User: A phenylalanine sits in a loop of my target, flanked by an arginine and an alanine. The target is an SH3 domain-containing protein from Microbacteriaceae, and I have a 92-residue minibinder for it.

Target: MRRATLTHTYQSPTGSPLQLRRGDTVHVGSADHPRPGFEFVLTADGHGWVPTRHLTNDRPAAVIRFAYDTTELDATIGDRITVIVDDPHVGQSWCRTPDGREGWLPRDILG

Starting binder: MDIVERAEELRREFRRFVDRLEEDDDDEDRRDAERVLDQVEDFAEFVRDIEDERDLGDAVYWLEIIWEMMRDMDVDDILDEIKEFIEDIRSL

Predicted starting complex, target first:
Amino acid sequence: MRRATLTHTYQSPTGSPLQLRRGDTVHVGSADHPRPGFEFVLTADGHGWVPTRHLTNDRPAAVIRFAYDTTELDATIGDRITVIVDDPHVGQSWCRTPDGREGWLPRDILG
Amino acid sequence: MDIVERAEELRREFRRFVDRLEEDDDDEDRRDAERVLDQVEDFAEFVRDIEDERDLGDAVYWLEIIWEMMRDMDVDDILDEIKEFIEDIRSL
């Protein structure tokens, strides 16, 4: 496992994260600030940002092609973080905090 | 090449690694390995449904993620097999 120190503070979106499974149907919606490489999706359980590759091409209803957890961490500049999975395709890494929380952080703030 | 059989072999090999960790010293390492095993099993299921070139490209993407998840584990032989699998898919 690799350790990194955050170079910036990051505030994740509020809301209920989604644990999406292959075959789930989602609604692709709009968000105030687009995130390149991602689609904003909604279900009865909440909403989140899903990589475009994880979705079929159908709109506004799409189907999940690969399981995806939309959980994002909140983090403060200087925090020590364990990097578990690095995904350069969408610019994010799945990380673990010292107190055991897990979620995505942008790759560009991991020093 | 039989992509389905290669994915099943990857699943079996990694399952054996996870099983060797059963009495391990670190619950975090076992939890991480079990998470990766879930991904490998989902990948093997995805491979059964491959129909076209887009699906093959997605298989490569998923294998790259799985490789990243395993890279710091003691599984160098499996890592080499994943790299070969990726190369073989790209050659189709």

Model: That residue is the target's Phe66, and the binder faces it with helices 2 and 3. All structures and binding outcomes here come from computation, not measurement. Each mutant is compared with the parent sequence, meaning the best design so far.

User: I'm tempted to drop Trp62→Gln/Arg71→Glu. Would I miss a better binder?

Model: Yes, keep it; predicted binding is far better. The smaller Gln62 still rests against the target's Phe66, while Glu71 removes a positive charge near its Arg2, plausibly easing repulsion. The binder's Asp42 also gains hydrogen bonds to the backbone of target Arg22 and Ala67. Either swap could be responsible, and both enter the parent sequence.

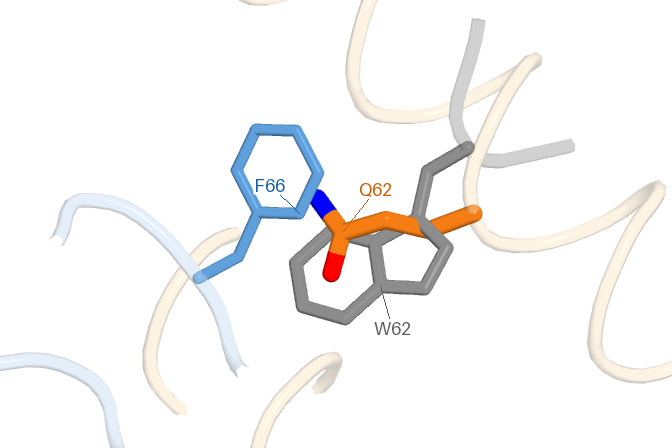
Trp62→Gln beside Phe66, with the old side chain gray, the new one orange and target residues blue. These views use one predicted model apiece and draw its polar contacts as dashes; the text follows the consensus of the predictions, so the two can differ.

User: Does Glu45→Asp/Gln62→Ala outperform the new parent sequence?

Model: No, it is predicted to underperform badly, with no reliable binding arrangement. Glu45 only grazes the target's Arg22, whereas Gln62 leans on its Phe66, so alanine's short reach is my main suspect.

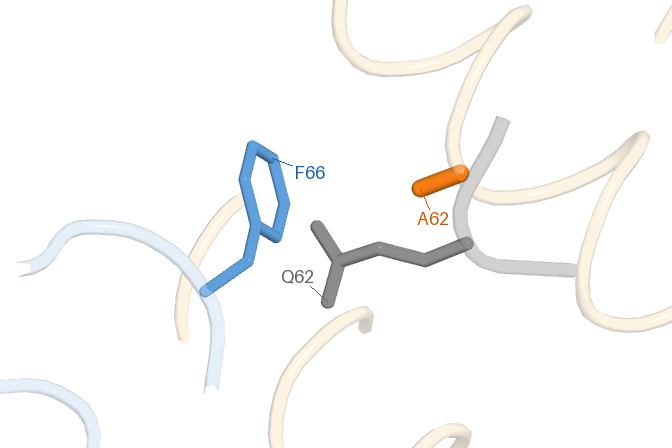
Gln62→Ala near the target's Phe66.

User: Is Arg54→Leu/Asp55→Trp an improvement?

Model: No, it's a large step backward in the model. Neither new side chain holds a steady contact. Removing Arg54 takes a like charge away from the target's Arg65, but losing Asp55's salt bridge to that arginine probably costs more.

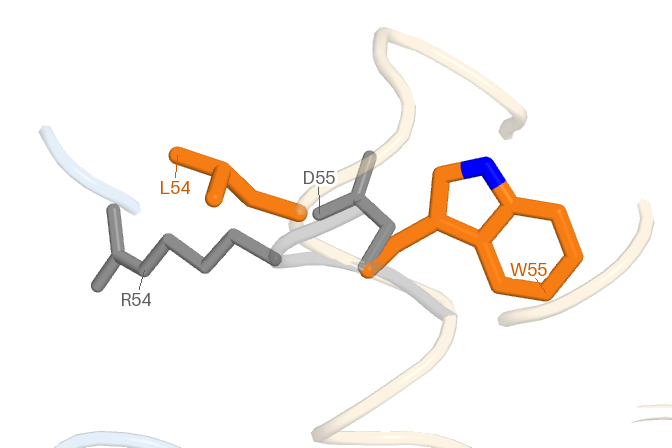
Arg54→Leu/Asp55→Trp, with the old binder laid onto the new pose and no target residue close enough to draw.

User: Tell me whether Asp42→Trp/Tyr61→Glu affects binding.

Model: It seems to: predicted binding weakens sharply, and the binder sits differently. Trp42 lies against the target's Arg53 and Phe66 without the aspartate's backbone hydrogen bonds. Glu61 merely brushes target Pro88, where the tyrosine touched Arg53, Phe66, Asp87 and His89.

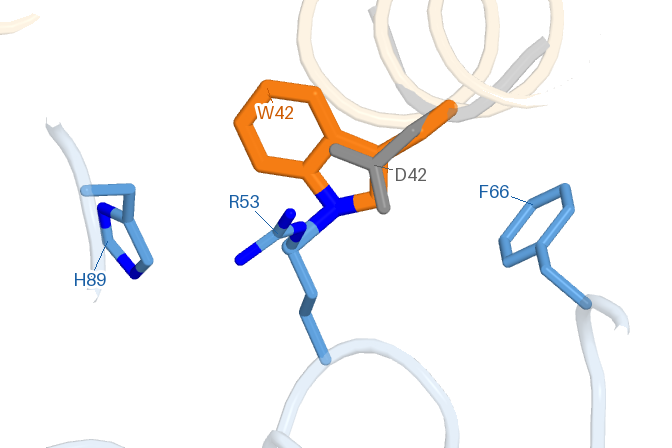
Asp42→Trp with target Arg53, Phe66 and His89, the old binder laid onto the new pose.

User: How does binding shift, if at all, with Gly57→Leu/Asp58→Ser?

Model: It shifts far downward in the prediction, and no dependable pose emerges. Asp58 forms salt bridges with the target's Arg53 and Arg65, which neutral serine cannot replace. Leucine may also crowd Arg53, which Gly57 just skims.

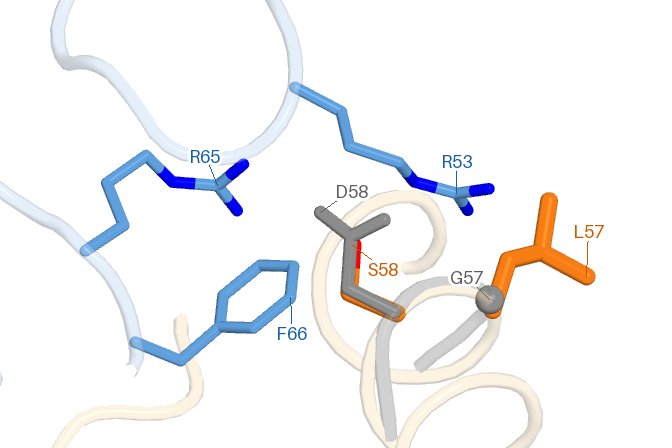
Gly57→Leu/Asp58→Ser laid onto the earlier pose, near target Arg53, Arg65 and Phe66.

User: Would dropping Tyr61→Glu/Ile65→Val mean missing a better binder?

Model: Yes, keep it; it is predicted to bind better. Glu61 trades the tyrosine's broad contact for a salt bridge with the target's Arg53 and still touches His89. Val65 meets target Asp87, where isoleucine met Val85. Since Glu61 works here, Trp42 looks the likelier cause of the earlier setback. Both swaps join the parent sequence.

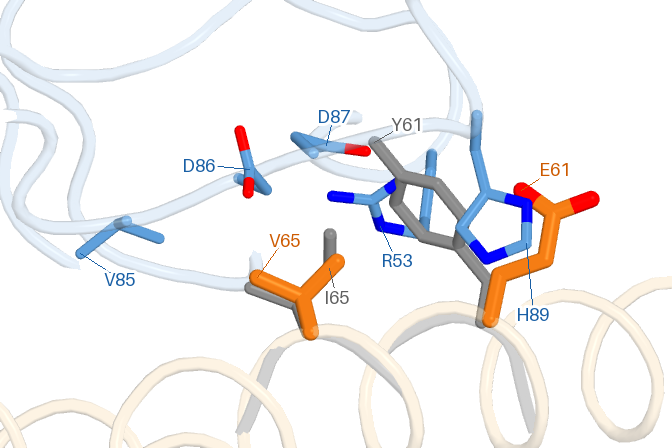
Tyr61→Glu/Ile65→Val with target Arg53, Val85, Asp87 and His89, the old binder laid onto the new pose.

User: Does Glu28→Asn/Asp49→Glu outperform that?

Model: No, they perform alike in the model. Asn28 loses the salt bridge to the target's Arg96 but stays against it, and the longer Glu49 keeps the charge pairing with its Arg22. The parent sequence stands.

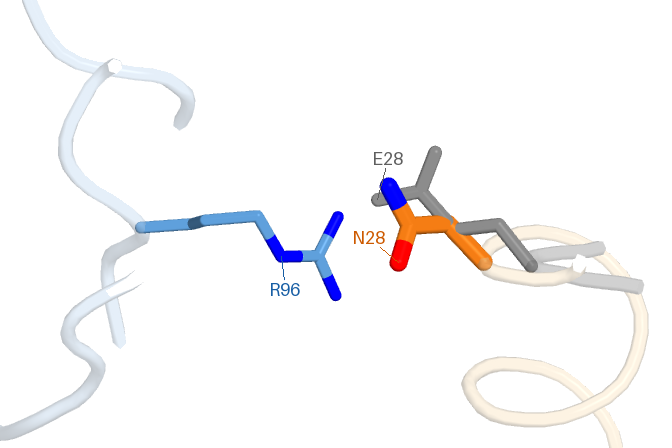
Glu28→Asn beside the target's Arg96.

User: Is Gln39→Phe/Phe46→Tyr an improvement?

Model: No, it's a predicted step backward. Phe39 reaches the target's Val85 but gives up glutamine's hydrogen bond to the Ala67 backbone. Tyr46 covers target Arg65 and Phe66 as phenylalanine did, so I suspect the lost bond, though the added hydroxyl could matter.

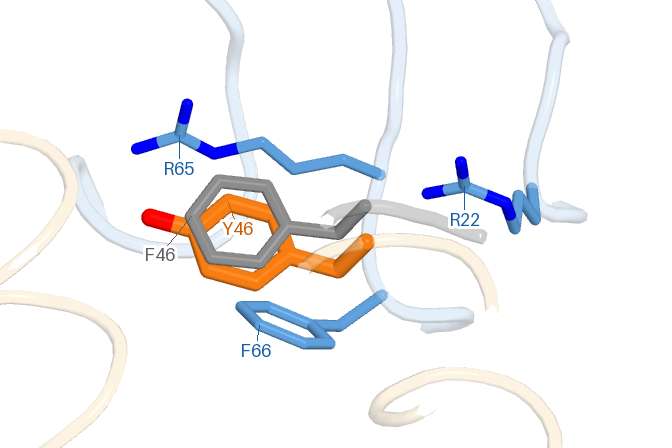
Phe46→Tyr among target Arg22, Arg65 and Phe66.

User: Does Arg35→Lys/Gln62→Lys affect binding?

Model: It appears to: modelled binding weakens greatly. Lys35 hardly reaches the target's Glu102, arginine's salt-bridge partner. Lys62 still touches target Phe66, but loses the hydrogen bond Gln62 makes to Arg53 in this parent sequence and brings positive charge near that arginine.

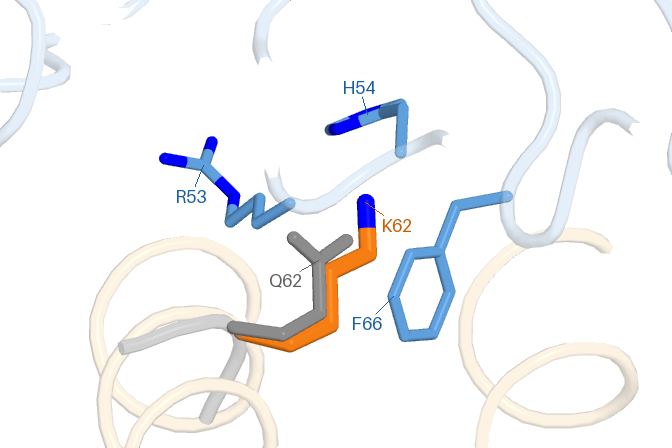
Gln62→Lys near target Arg53, His54 and Phe66.

User: Is there any shift with Glu28→Asn/Glu51→Arg?

Model: Predicted binding doesn't really shift. Asn28 again touches the target's Arg96 without a salt bridge. Binder position 51 lies in a loop with no lasting target contact either way, which may explain why reversing its charge is tolerated.

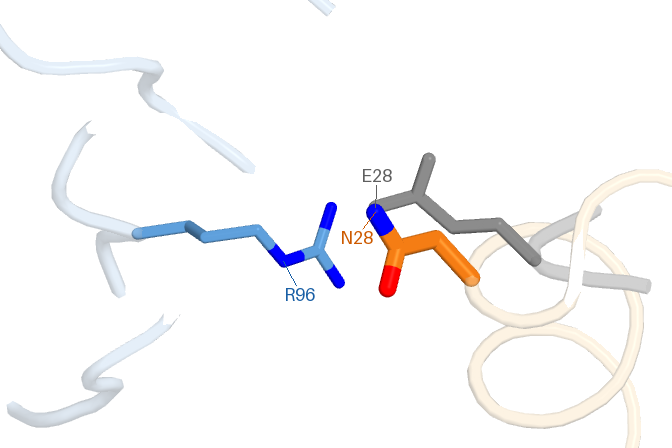
Glu28→Asn next to target Arg96.

User: I'm tempted to drop Glu28→Asn/Asp80→Glu. Would I lose a better binder?

Model: No, it is expected to bind about the same. Position 80, on the binder's helix 4, stays clear of the target. Asn28 behaves as before, suggesting that its lost salt bridge to target Arg96 is dispensable.

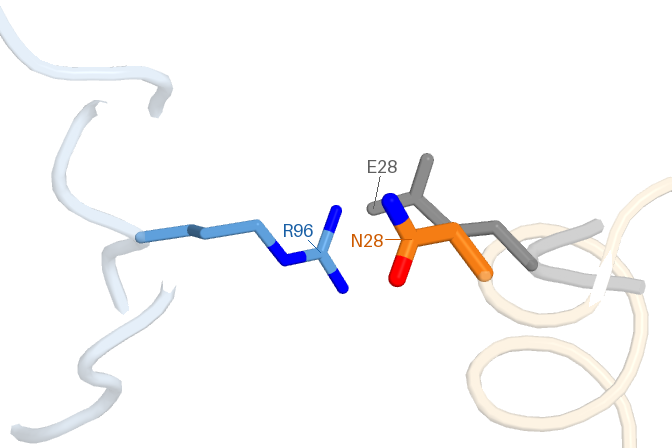
Glu28→Asn and the target's Arg96.

User: Does Gln62→Tyr/Glu64→His outperform the parent sequence?

Model: No, it falls far short in the prediction, with no convincing placement on the target. Gln62 hydrogen-bonds to the target's Arg53 and Glu64 to its His89. Rigid rings may be unable to reproduce those bonds.

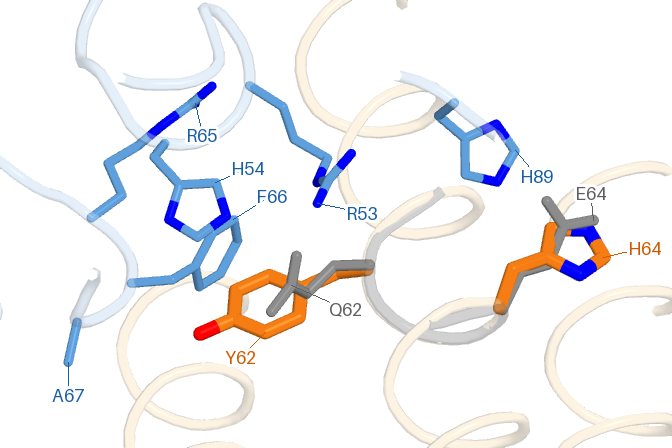
Gln62→Tyr/Glu64→His laid onto the earlier pose, near target Arg53, Phe66 and His89.

User: Is Glu28→Ile/Asp42→Arg an improvement?

Model: No, it's a major predicted step backward, and the pose becomes uncertain. Asp42 nestles against the target's Arg22 and Phe66 and bonds to the Ala67 backbone. A long, positive side chain probably suits that arginine-lined spot poorly, though Ile28, replacing a partner of target Arg96, may contribute.

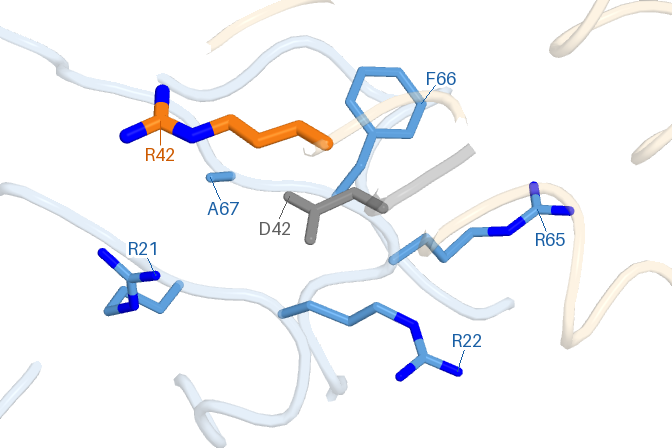
Asp42→Arg among target Arg21, Arg22, Arg65, Phe66 and Ala67.

User: Tell me whether Asp42→Ser/Glu61→Arg affects binding.

Model: It seems to: computed binding weakens drastically, leaving no trustworthy pose. Arg61 would face the target's Arg53 with a like charge where there was a salt bridge, and Ser42 removes an acid beside its Arg22. Either could be enough.

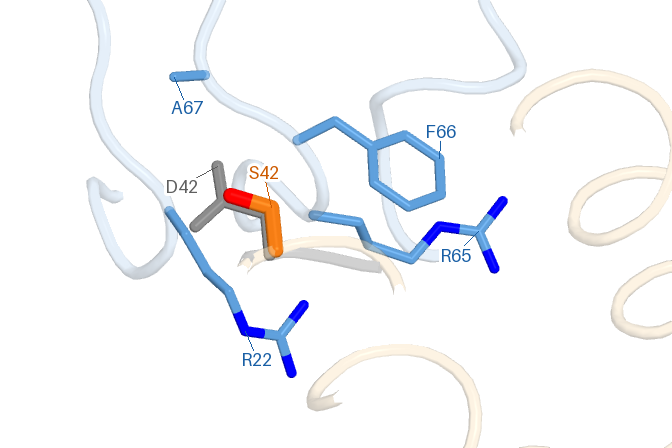
Asp42→Ser laid onto the earlier pose, near target Arg22, Arg65, Phe66 and Ala67.

User: How does binding shift with Arg35→Asn/Asp55→Gln?

Model: It shifts steeply downward in the model, which finds no settled pose. Arg35 pairs with the target's Glu102 and Asp55 with its Arg65. Neutral amides can hydrogen-bond, but presumably cannot replace the charge attraction in these separate parts of the interface.

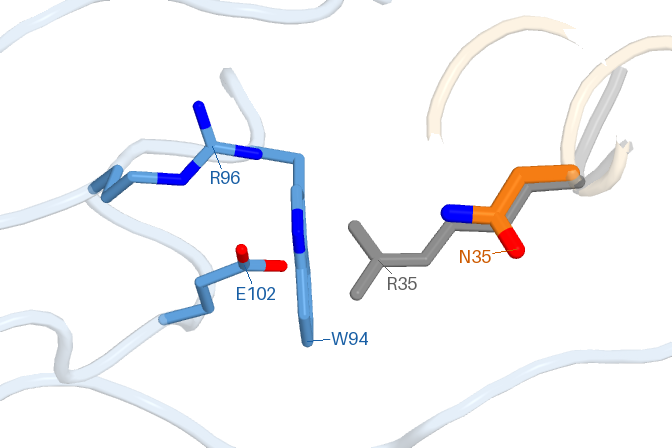
Arg35→Asn laid onto the earlier pose, near target Trp94, Arg96 and Glu102.

User: If I drop Gln62→Phe/Asp72→Tyr, do I miss a better binder?

Model: No, drop it; predicted binding declines heavily. Phe62 touches the target's Arg53, His54 and Phe66 but cannot hydrogen-bond to Arg53. Tyr72 rests on target Met1 instead of bonding to its backbone, and the binder's Gln39 loses its bond to Ala67. Added packing apparently fails to repay those polar contacts.

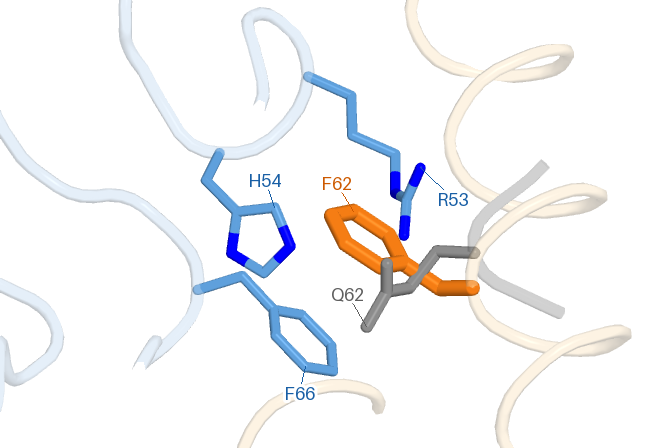
Gln62→Phe against target Arg53, His54 and Phe66.

User: Does Arg31→Glu/Asp58→Pro outperform the parent sequence?

Model: No, it is predicted to do far worse. Glu31 removes a like charge near the target's Arg96 but gains no stable contact. Pro58 scarcely touches target Arg53 and Arg65, forfeits the salt bridge to the latter, and may distort helix 3.

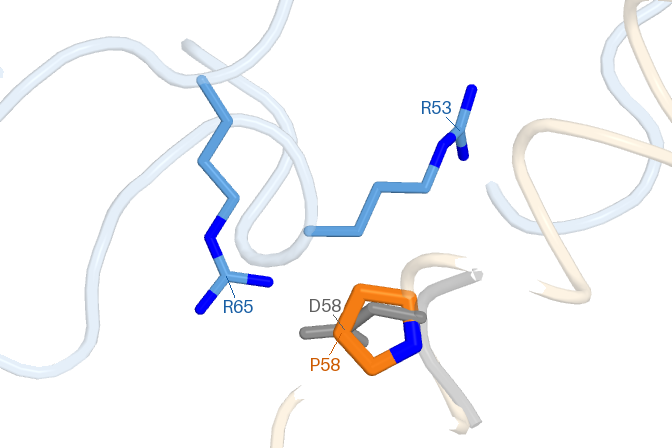
Asp58→Pro near target Arg53 and Arg65.

User: Is Asp58→Leu/Glu61→Pro an improvement?

Model: No, the model makes it a long step backward. Leu58 still touches the target's Arg65 and Pro61 its His89, but the salt bridges to Arg65 and Arg53 are gone. Proline also lacks the backbone hydrogen a helix needs, which may add to the loss.

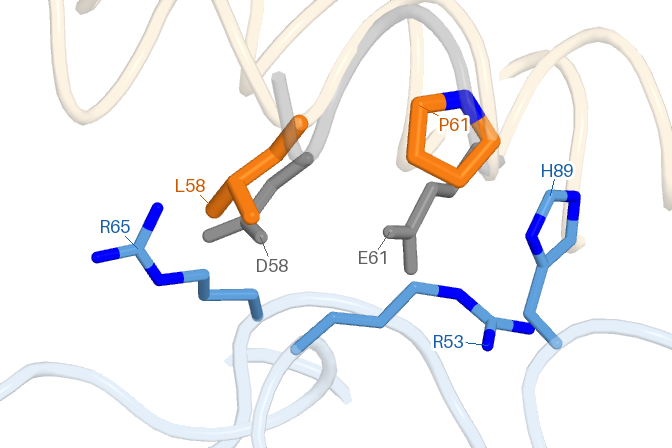
Asp58→Leu/Glu61→Pro with target Arg53, Arg65 and His89.

User: Does Asp49→Glu/Glu68→Ser affect binding?

Model: It seems to: predicted binding improves. Glu68 sits near the target's Asp86, like charge against like, whereas Ser68 packs against that residue and hydrogen-bonds to its backbone. Glu49 keeps the salt bridge to target Arg22 and made no apparent difference alongside Asn28, so serine is the likelier contributor. Both swaps are carried forward.

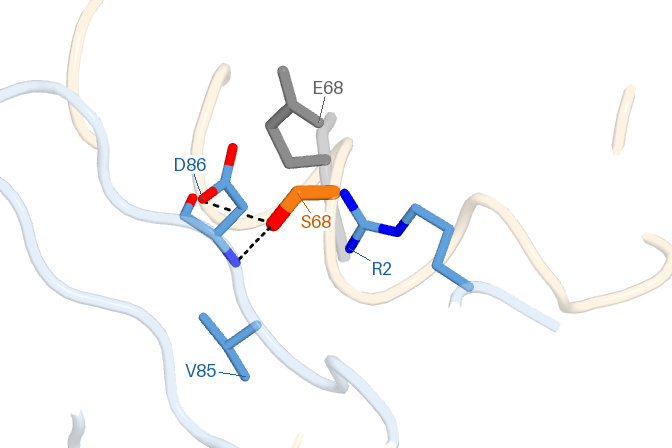
Glu68→Ser near target Arg2, Val85 and Asp86.

User: Which design is best overall, and what does this target want?

Model: That last mutant is best. It carries Asp49→Glu/Tyr61→Glu/Trp62→Gln/Ile65→Val/Glu68→Ser/Arg71→Glu, has a confidently modelled interface, and is predicted to bind far better than the start.

Final binder: MDIVERAEELRREFRRFVDRLEEDDDDEDRRDAERVLDQVEDFAEFVREIEDERDLGDAVEQLEVIWSMMEDMDVDDILDEIKEFIEDIRSL

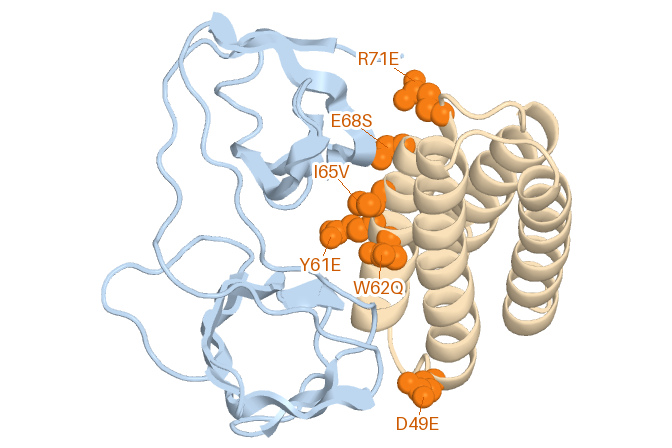
The final complex, with the target pale blue, the binder pale orange and side chains that differ from the start as orange spheres.

The predictions favor acids facing the target's arginines: binder Asp55 and Asp58 at Arg65, Glu61 at Arg53, Glu71 at Arg2, and either acid at position 49 for Arg22. Around the target's Phe66, they favor Phe46 for packing, with Gln39 and Asp42 bonding to the Ala67 backbone and Gln62 to Arg53.

Near the target's acids the preference changes, to Arg35 opposite Glu102 and a small, neutral Ser68 beside Asp86. Binder Val65 and Met69 add packing against Asp87 and Val85, while position 28 tolerates asparagine and positions 51 and 80 appear permissive.

Because the swaps come in pairs, these individual preferences are inferences. Still, the predictions argue against rings at binder positions 39, 42 and 62, prolines in helix 3, positive charges beside the target's arginines, and losing the acid at 55 or 58.